# Mutating an antibody Fv against bacterial 5-hydroxyisourate hydrolase

A lone arginine stands out in a threonine-rich patch of strands and loops on the target, bacterial 5-hydroxyisourate hydrolase. All structures and binding effects here come from computation rather than measurement.

Target: MATLTSHTLNGTDGTHAGEIPVTLTNLTTSTVTFTAQMDEGGRLSENIDAKDIDPDAMYELVFDTAGYWAARNMPAAVTQIALRFAMTDPEGAYHMPVILNPNSYSMWTSR

Starting Fv: VH: QVQLQQSGGGLVQPGGSMKIFCAASGFDTKKMKFDWVRQSPEKGLEWVAEIYSFRGKYETYYAESVKGRFTITRDDSKSRMSLQMNSLRAEDTGIYYCSGVHFFIYYWGQGTTVTVSS VL: DIQLTQTPLSLPVSLGDQASISCRSSQSFSSPVVNALIHWYLQKPGQSPKLLIYKLSERASGVPDRFSGSGSGTDFTLKISSVEAEDLGVYFCSQNYKYLTFGGGTKLEIK

A model of the two together, with the target as the first chain:
């Protein structure tokens, strides 16, 4: 079983960026792997059965940040963040933290 | 540029069999999902079957109306997909399209008419 | 299975009119990224369907900017800001969240 985790932080005020919709897709097959929403603390934790992971596929995790900024009356040029990656270990742990701002973002991953 | 060229089709009696083909060019077909979609005046566009590579194997899925009678196959070495249709019924009459998708971009063949009539 | 219901079935227009075509899903798409699985096609007589709008709102190559797609939840819309003769034909919405399914079509025709 793989684990996919993330934490979204608001770079303008240092708070958690919660309730952001997220979707993981398998781009190779053009299918949805899961849909979710960041919790109030800006955290995501999804378990994916290893049999549902193709180690040869390209995956994309999308954070739909437009609504987050709109709710704060903040104009934003960055309205979506899309991260493309492989899950070559179907039993792996994948962590994708993001610091988001209206016009920029920073992301990193372990390994 | 991705292109899908279809062949086969024609007239067949109820209970008969037919195989139709779709040849792809302009892309690595190993990285595409392929579908058959049929169209009739009564039912419009109707998904029939899909085939894609997953974990080194071909996964296949069928609409309930054709399950057990139709078989989708592909040969990536020839960049070709086919649909074997057995125990054909009048309601299987229509224009059959092959469709390929990669990164949510859909490509369509020109269509092949299959007529099931006595 | 997800059913898509299009309205109207027939849409008579004069050239230059604005046109609006509705597609309603039997299942709610609760994320803007899942909404991106809605596509629109135009089929002219004797031809195969041609991709017009993909991922809800992205115009396919060569599609003029008078076409736009939008929507969320269960309700999706294709708009044509000023109908031209080449726009006449049958419009289909589709989704591929699970199996590929299609709406029943909307015929855009001259009054």

HC and LC mark the binder's heavy and light chains, each numbered sequentially, and residues without a chain label belong to the target. At the start, CDR-H3 meets Leu27, Ser30 and Arg84, CDR-H2 covers Thr29 and the loop from Ala50 to Asp54, and CDR-L1 lies by Thr23. Each mutant is made from the template, the best design so far.

Mutant 1. HC K31L + LC P32V replaces a CDR-H1 lysine that grazes Thr28 and a CDR-L1 proline resting on Asp64. In prediction, this looks like an improvement, and it becomes the template. Both new residues keep the old contacts, while HC Phe104 gains Thr31. Neither mutation can be credited separately.

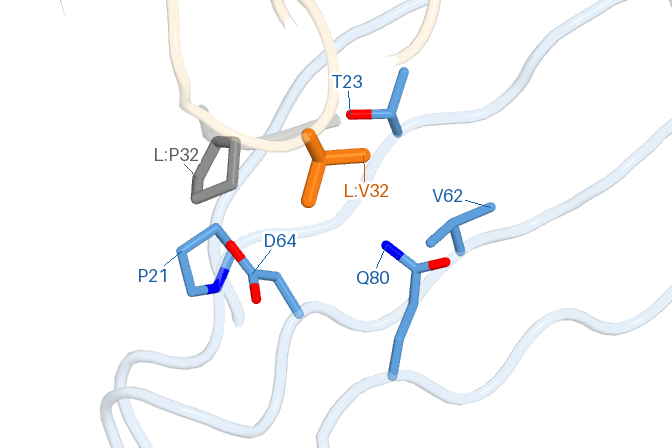
LC P32V near Pro21, Thr23, Val62 and Asp64, with the old side chain gray, the new one orange and target residues blue. In every panel, a dashed line is a polar contact in that particular model; the text counts only contacts that most of the models share.

Mutant 2. HC R55H changes a CDR-H2 arginine that hydrogen-bonds to the Ala50 and Ile53 backbones and lies against Lys51, Ile53 and Asp54. Predicted binding is severely impaired, so the template stays. No reliable pose emerges. Histidine probably lacks the reach and hydrogen-bond donors to hold this loop as arginine does.

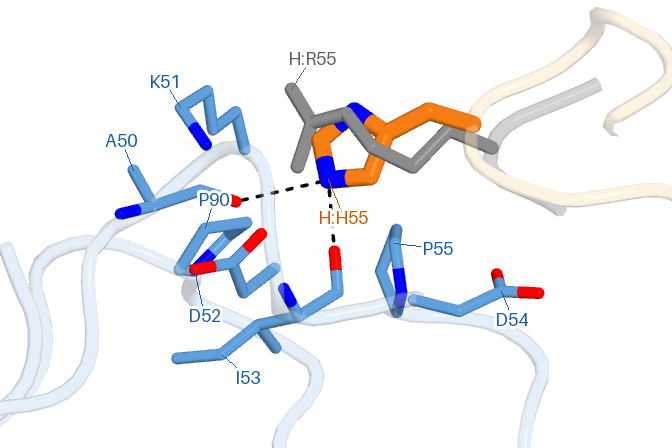
HC R55H beside the target loop from Ala50 to Pro55.

Mutant 3. HC S53D alters a CDR-H2 serine that only brushes Thr29 and Asp54. Against the template, the computed result is far worse, and the mutant is dropped. Its placement is uncertain, but a new carboxylate could be repelled by Asp54.

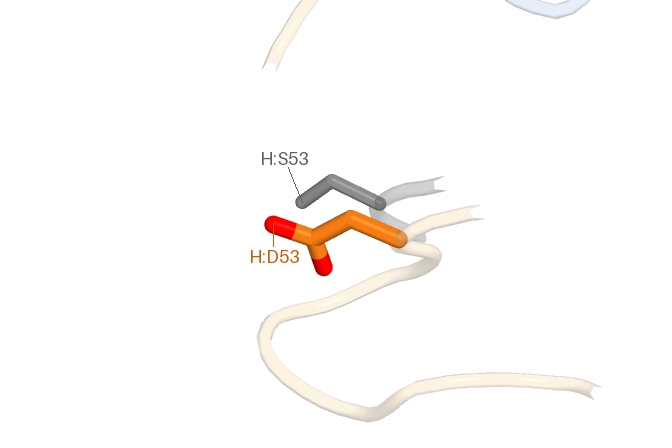
HC S53D, with no target residue close enough to draw.

Mutant 4. HC F54T+F104L replaces two rings: HC Phe54 lies on Asp52, Ile53 and Asp54, and HC Phe104 in CDR-H3 covers Thr25, Leu27, Ser30 and Thr31. Affinity is estimated to be far below the template's, and both rings stay. The complex cannot be modelled with confidence. Lost aromatic packing is a plausible cause, at either position or both.

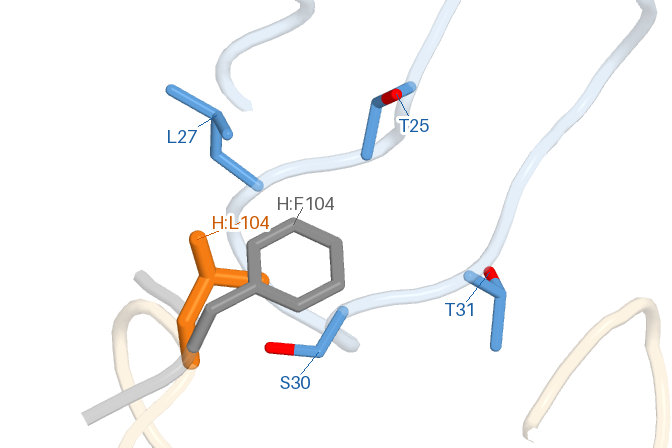
HC F104L with Thr25, Leu27, Ser30 and Thr31.

Mutant 5. HC F103E puts an acid in place of a CDR-H3 ring that contacts Leu27, Met58 and Arg84. It shifts predicted binding favorably and enters the template. The glutamate forms a salt bridge with Arg84 and still touches Leu27, while its backbone regains the starting design's hydrogen bonds to Leu27 and Ser30. Charge pairing seems to outweigh the packing lost on Met58 and, from the LC, on Thr23 and Val32.

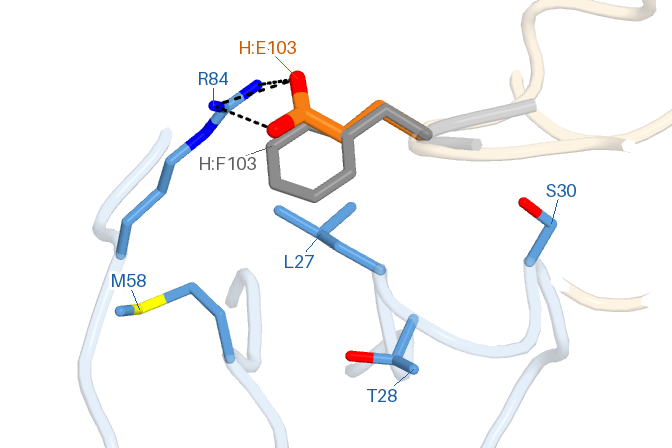
HC F103E among Leu27, Ser30, Met58 and Arg84.

Mutant 6. HC L31E+F54I changes the leucine skimming Thr28 and the ring over Asp52, Ile53 and Asp54. Honestly, the prediction looks like a long step backward, and the pair is discarded. With no trustworthy pose, the added charge and the missing ring both remain suspects.

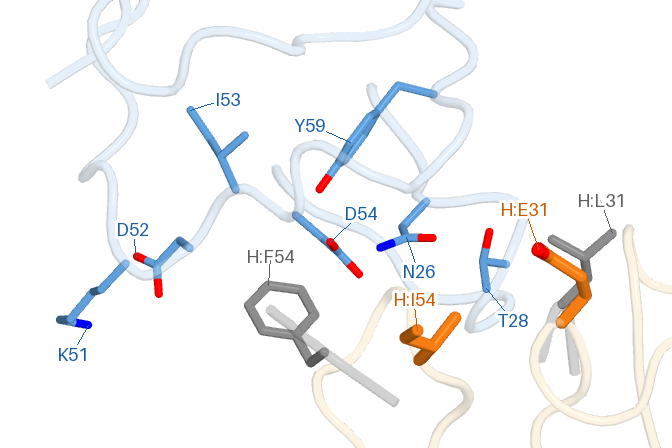
HC L31E+F54I laid onto the template's pose, near Thr28, Asp52, Ile53 and Asp54.

Mutant 7. HC F104L, now alone, replaces the ring lying across Thr25, Leu27 and Ser30. Modelled binding is impaired, and phenylalanine stays. Leucine retains the packing and backbone hydrogen bond with Ser30 but loses Thr25 and Leu27. The broad ring apparently spans these residues better, and added LC contacts with Thr23 and Val62 do not compensate.

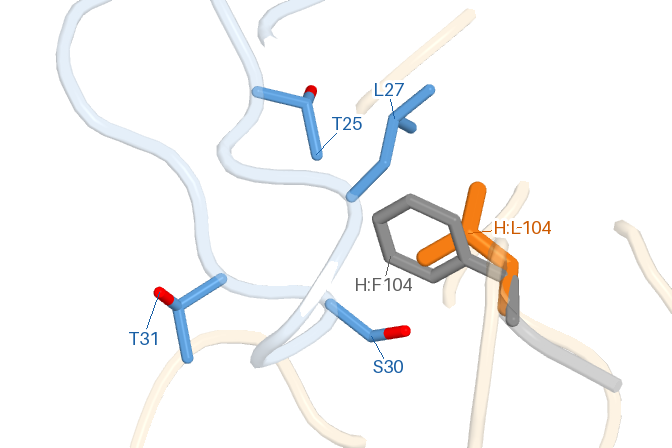
HC F104L beside Thr25, Leu27, Ser30 and Thr31.

Mutant 8. HC L31I+K33R alters the CDR-H1 leucine that grazes Thr28 and a lysine resting on Thr29. Estimated affinity is close to that of the template, which is retained. Isoleucine settles against Thr28, arginine hydrogen-bonds to the Thr29 and Ser30 backbones, and the LC picks up Thr23 and Val62. The new bonds may only repay the cost of displacing water and ordering a flexible side chain.

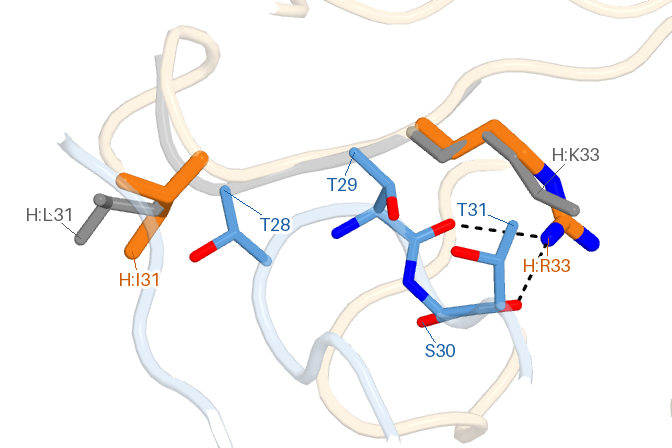
HC L31I+K33R along Thr28, Thr29, Ser30 and Thr31.

Mutant 9. HC Y52F + LC L37R removes the hydroxyl from a CDR-H2 tyrosine on Thr29 and replaces a CDR-L1 leucine that just reaches Val32. The computed result is far worse than the template, and neither mutation is kept. Phenylalanine still meets Thr29, while arginine only skims Thr25, Thr31 and Val32. An unpaired charge may be costly, though the missing hydroxyl could also matter.

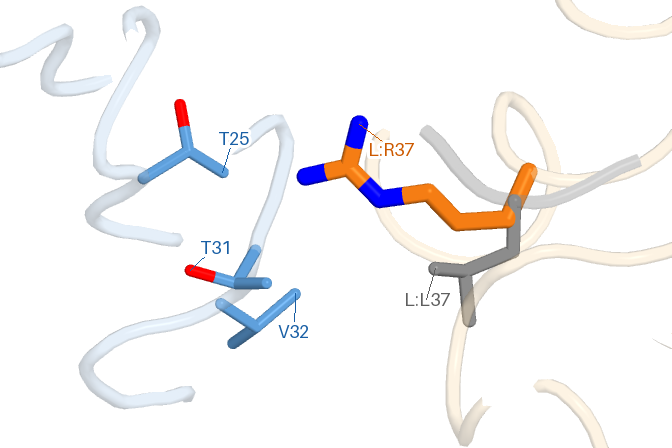
LC L37R near Thr25, Thr31 and Val32.

Mutant 10. HC F54V shrinks the side chain covering Asp52, Ile53 and Asp54. Predicted binding shifts unfavorably, so the template stands. Valine reaches only Asp54, and neighboring HC Arg55 loses its hydrogen bond to Ile53 while picking up Pro55. The ring probably both covers the loop and helps position the arginine.

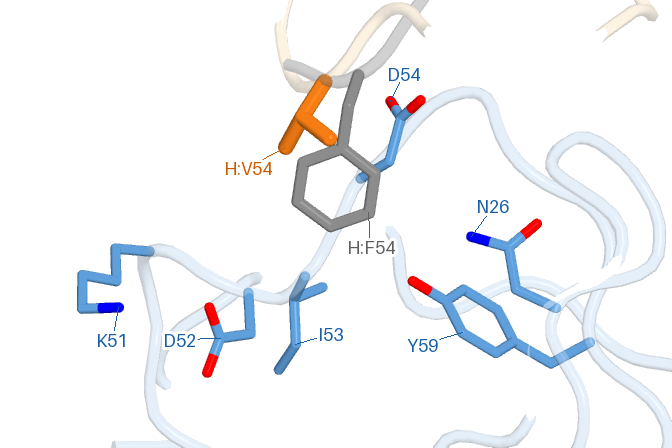
HC F54V with Lys51, Asp52, Ile53 and Asp54.

Mutant 11. HC K33H exchanges the lysine lying against Thr29. In the model this looks like a step backward, and lysine stays. Histidine hydrogen-bonds to the Thr29 backbone, and LC Val33 gains Thr23. These contacts do not explain the decline, although lysine's length or charge, which arginine shares, may count.

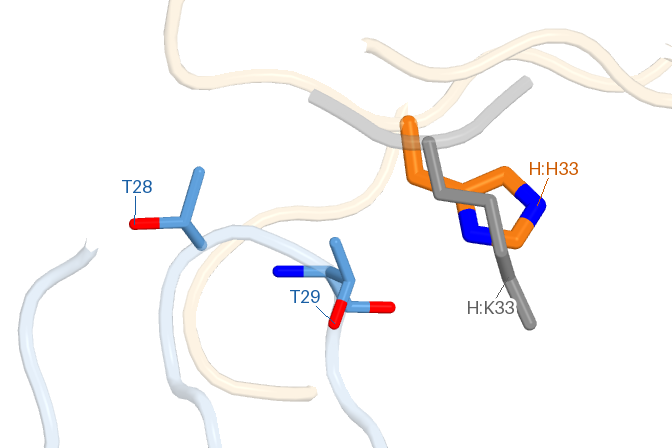
HC K33H next to Thr28 and Thr29.

Mutant 12. HC Y52L+F104S replaces the tyrosine on Thr29 and the phenylalanine over Thr25, Leu27 and Ser30. Binding is predicted to be greatly impaired, and the template is unchanged. No dependable pose is found. Serine presumably covers even less than leucine does in mutant 7, but each mutation's share is unknown.

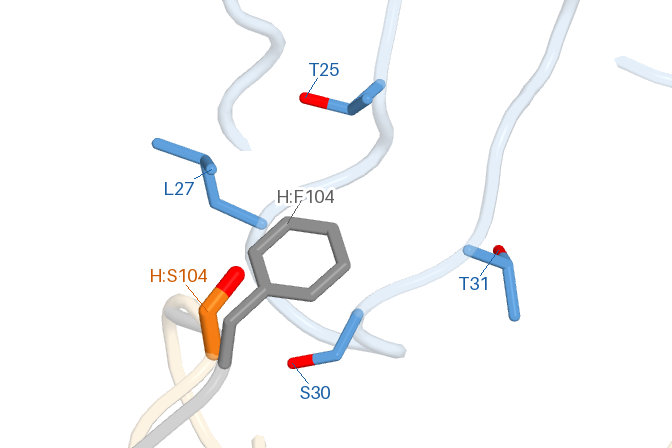
HC F104S laid onto the template's pose, with Thr25, Leu27, Ser30 and Thr31.

Mutant 13. HC Y52R+V101I changes that same tyrosine and a CDR-H3 valine touching Ser30. Relative to the template, the prediction is far worse, and the pair is set aside. The binding geometry is unresolved. Losing the ring on Thr29 or crowding Ser30 could each be responsible.

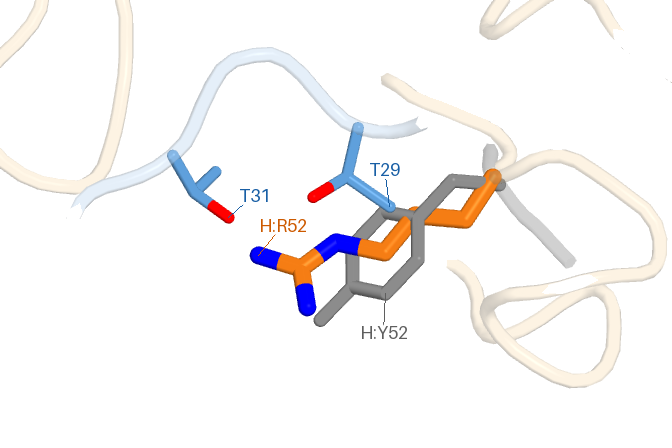
HC Y52R superimposed on the template's pose, near Thr29 and Thr31.

Mutant 14. HC F54L substitutes leucine for the ring against Asp52, Ile53 and Asp54. Estimated affinity is much lower than that of the template, which stays. The Fv cannot be placed reliably. Together with the valine result, this suggests that hydrophobicity alone cannot stand in for a flat ring, though why leucine fares worse than valine is unclear.

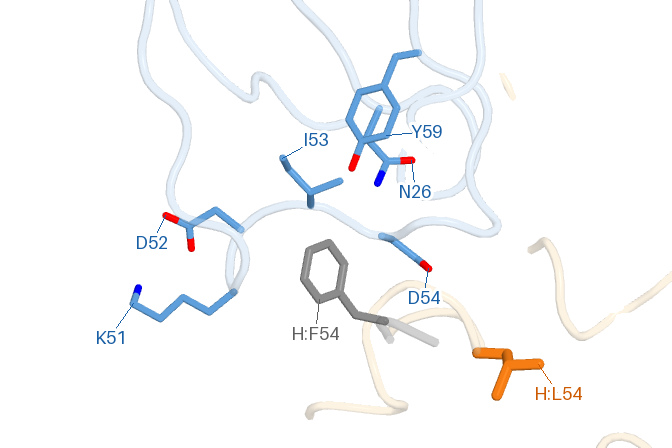
HC F54L laid onto the template's pose, beside Asp52, Ile53 and Asp54.

Mutant 15. HC K33Q + LC V33T swaps the lysine on Thr29 and a CDR-L1 valine now resting on Thr35. Modelled binding shifts very unfavorably, and both are dropped. Glutamine only brushes Thr28 and Thr29, whereas threonine keeps the Thr35 contact. Losing the lysine's packing or charge would fit mutant 11, but the LC mutation may contribute.

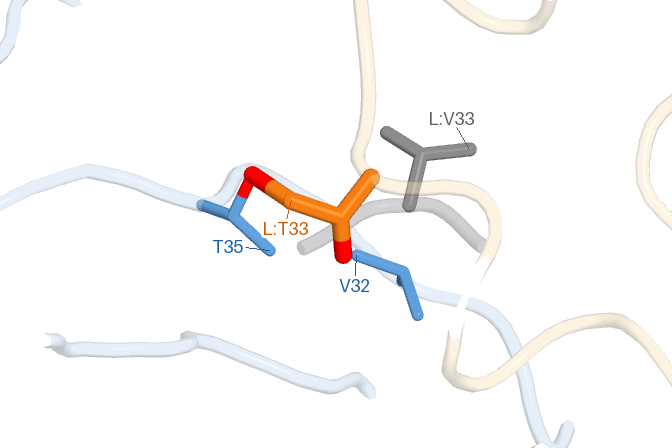
LC V33T near target Val32 and Thr35, with the old binder laid onto the new pose.

Mutant 16. LC L37G+N96D alters the leucine grazing Val32 and a CDR-L3 asparagine grazing Ser30. The prediction looks like a step backward, and the template holds. Neither new residue keeps steady contact with the target, although HC Lys33 gains a hydrogen bond to the Thr29 backbone. Glycine may loosen CDR-L1, or the aspartate's charge may be poorly accommodated.

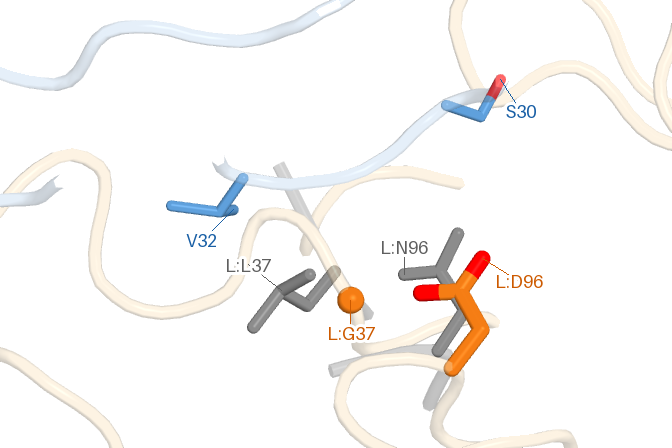
LC L37G+N96D with target Ser30 and Val32.

Mutant 17. LC N96S shortens the asparagine that lightly touches Ser30. Predicted binding is improved, and this becomes the template. Serine makes no lasting target contact, but the backbone of LC Val34 gains a hydrogen bond to Thr23. The benefit is probably indirect, perhaps from letting the LC loops settle differently.

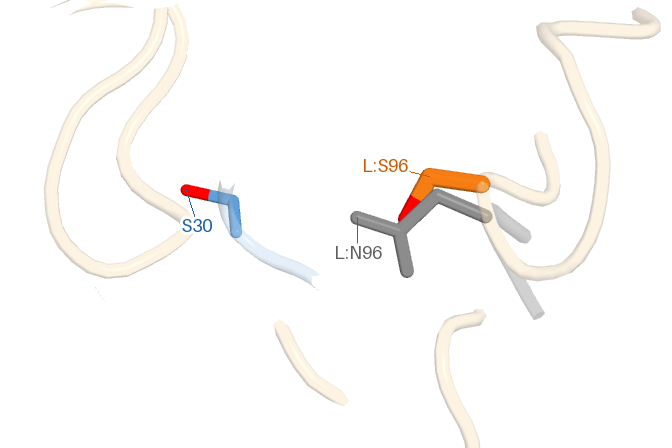
LC N96S near target Ser30.

Mutant 18. HC M32R+R55H replaces a CDR-H1 methionine skimming Thr28 and the arginine bonded to the Ala50 and Ile53 backbones. The computed result is far worse than the template, and neither is kept. The pose shifts: HC Arg32 lies on Thr28 and Thr29 and forms salt bridges with Asp54 and Asp56, while HC His55 rests on Pro55. The bridge from HC Glu103 to Arg84 and the bond from LC Val34 to Thr23 disappear. The new charge pairs apparently cannot replace these and the HC Arg55 bonds, consistent with mutant 2.

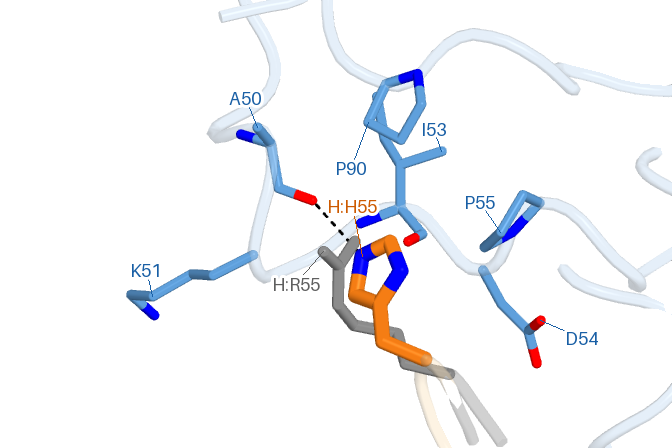
HC R55H with Ala50, Lys51, Ile53, Asp54 and Pro55.

The best design overall is mutant 17, carrying HC K31L+F103E and LC P32V+N96S. It is predicted to bind far better than the starting Fv, with a confidently modelled interface.

Final Fv: VH: QVQLQQSGGGLVQPGGSMKIFCAASGFDTKLMKFDWVRQSPEKGLEWVAEIYSFRGKYETYYAESVKGRFTITRDDSKSRMSLQMNSLRAEDTGIYYCSGVHEFIYYWGQGTTVTVSS VL: DIQLTQTPLSLPVSLGDQASISCRSSQSFSSVVVNALIHWYLQKPGQSPKLLIYKLSERASGVPDRFSGSGSGTDFTLKISSVEAEDLGVYFCSQSYKYLTFGGGTKLEIK

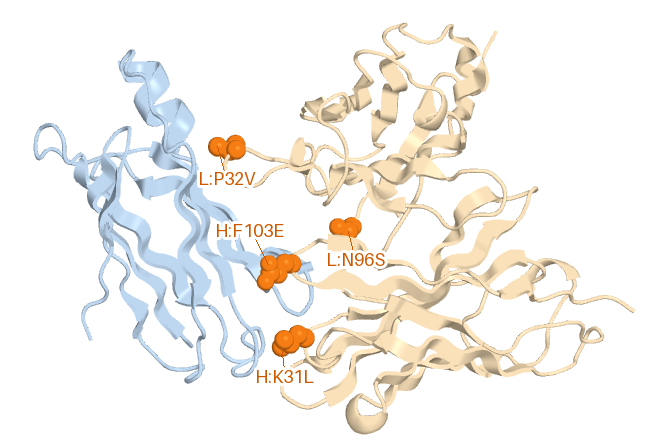
The whole final complex, with the target pale blue, the binder pale orange and side chains that differ from the start as orange spheres.

Against this target, the predictions favor an interface carried by CDR-H2 and CDR-H3. They prefer glutamate at HC 103 to pair with Arg84, phenylalanine at HC 104 to span Thr25, Leu27, Ser30 and Thr31, phenylalanine at HC 54 to cover Asp52 through Asp54, and arginine at HC 55 to bond with the Ala50 and Ile53 backbones. Near Thr29 they favor a long, positive side chain at HC 33. HC Tyr52 and HC Val101 seem worth keeping, though each is changed only alongside another mutation. At the periphery, they favor serine at LC 96 and the pairing of HC Leu31 with LC Val32.

The predictions argue against trading the HC 54 and HC 104 rings for aliphatic side chains, placing histidine at HC 33 or HC 55, or putting aspartate at HC 53. Extra hydrogen bonds or salt bridges do not by themselves improve expected binding, especially when they come at the expense of the central contacts.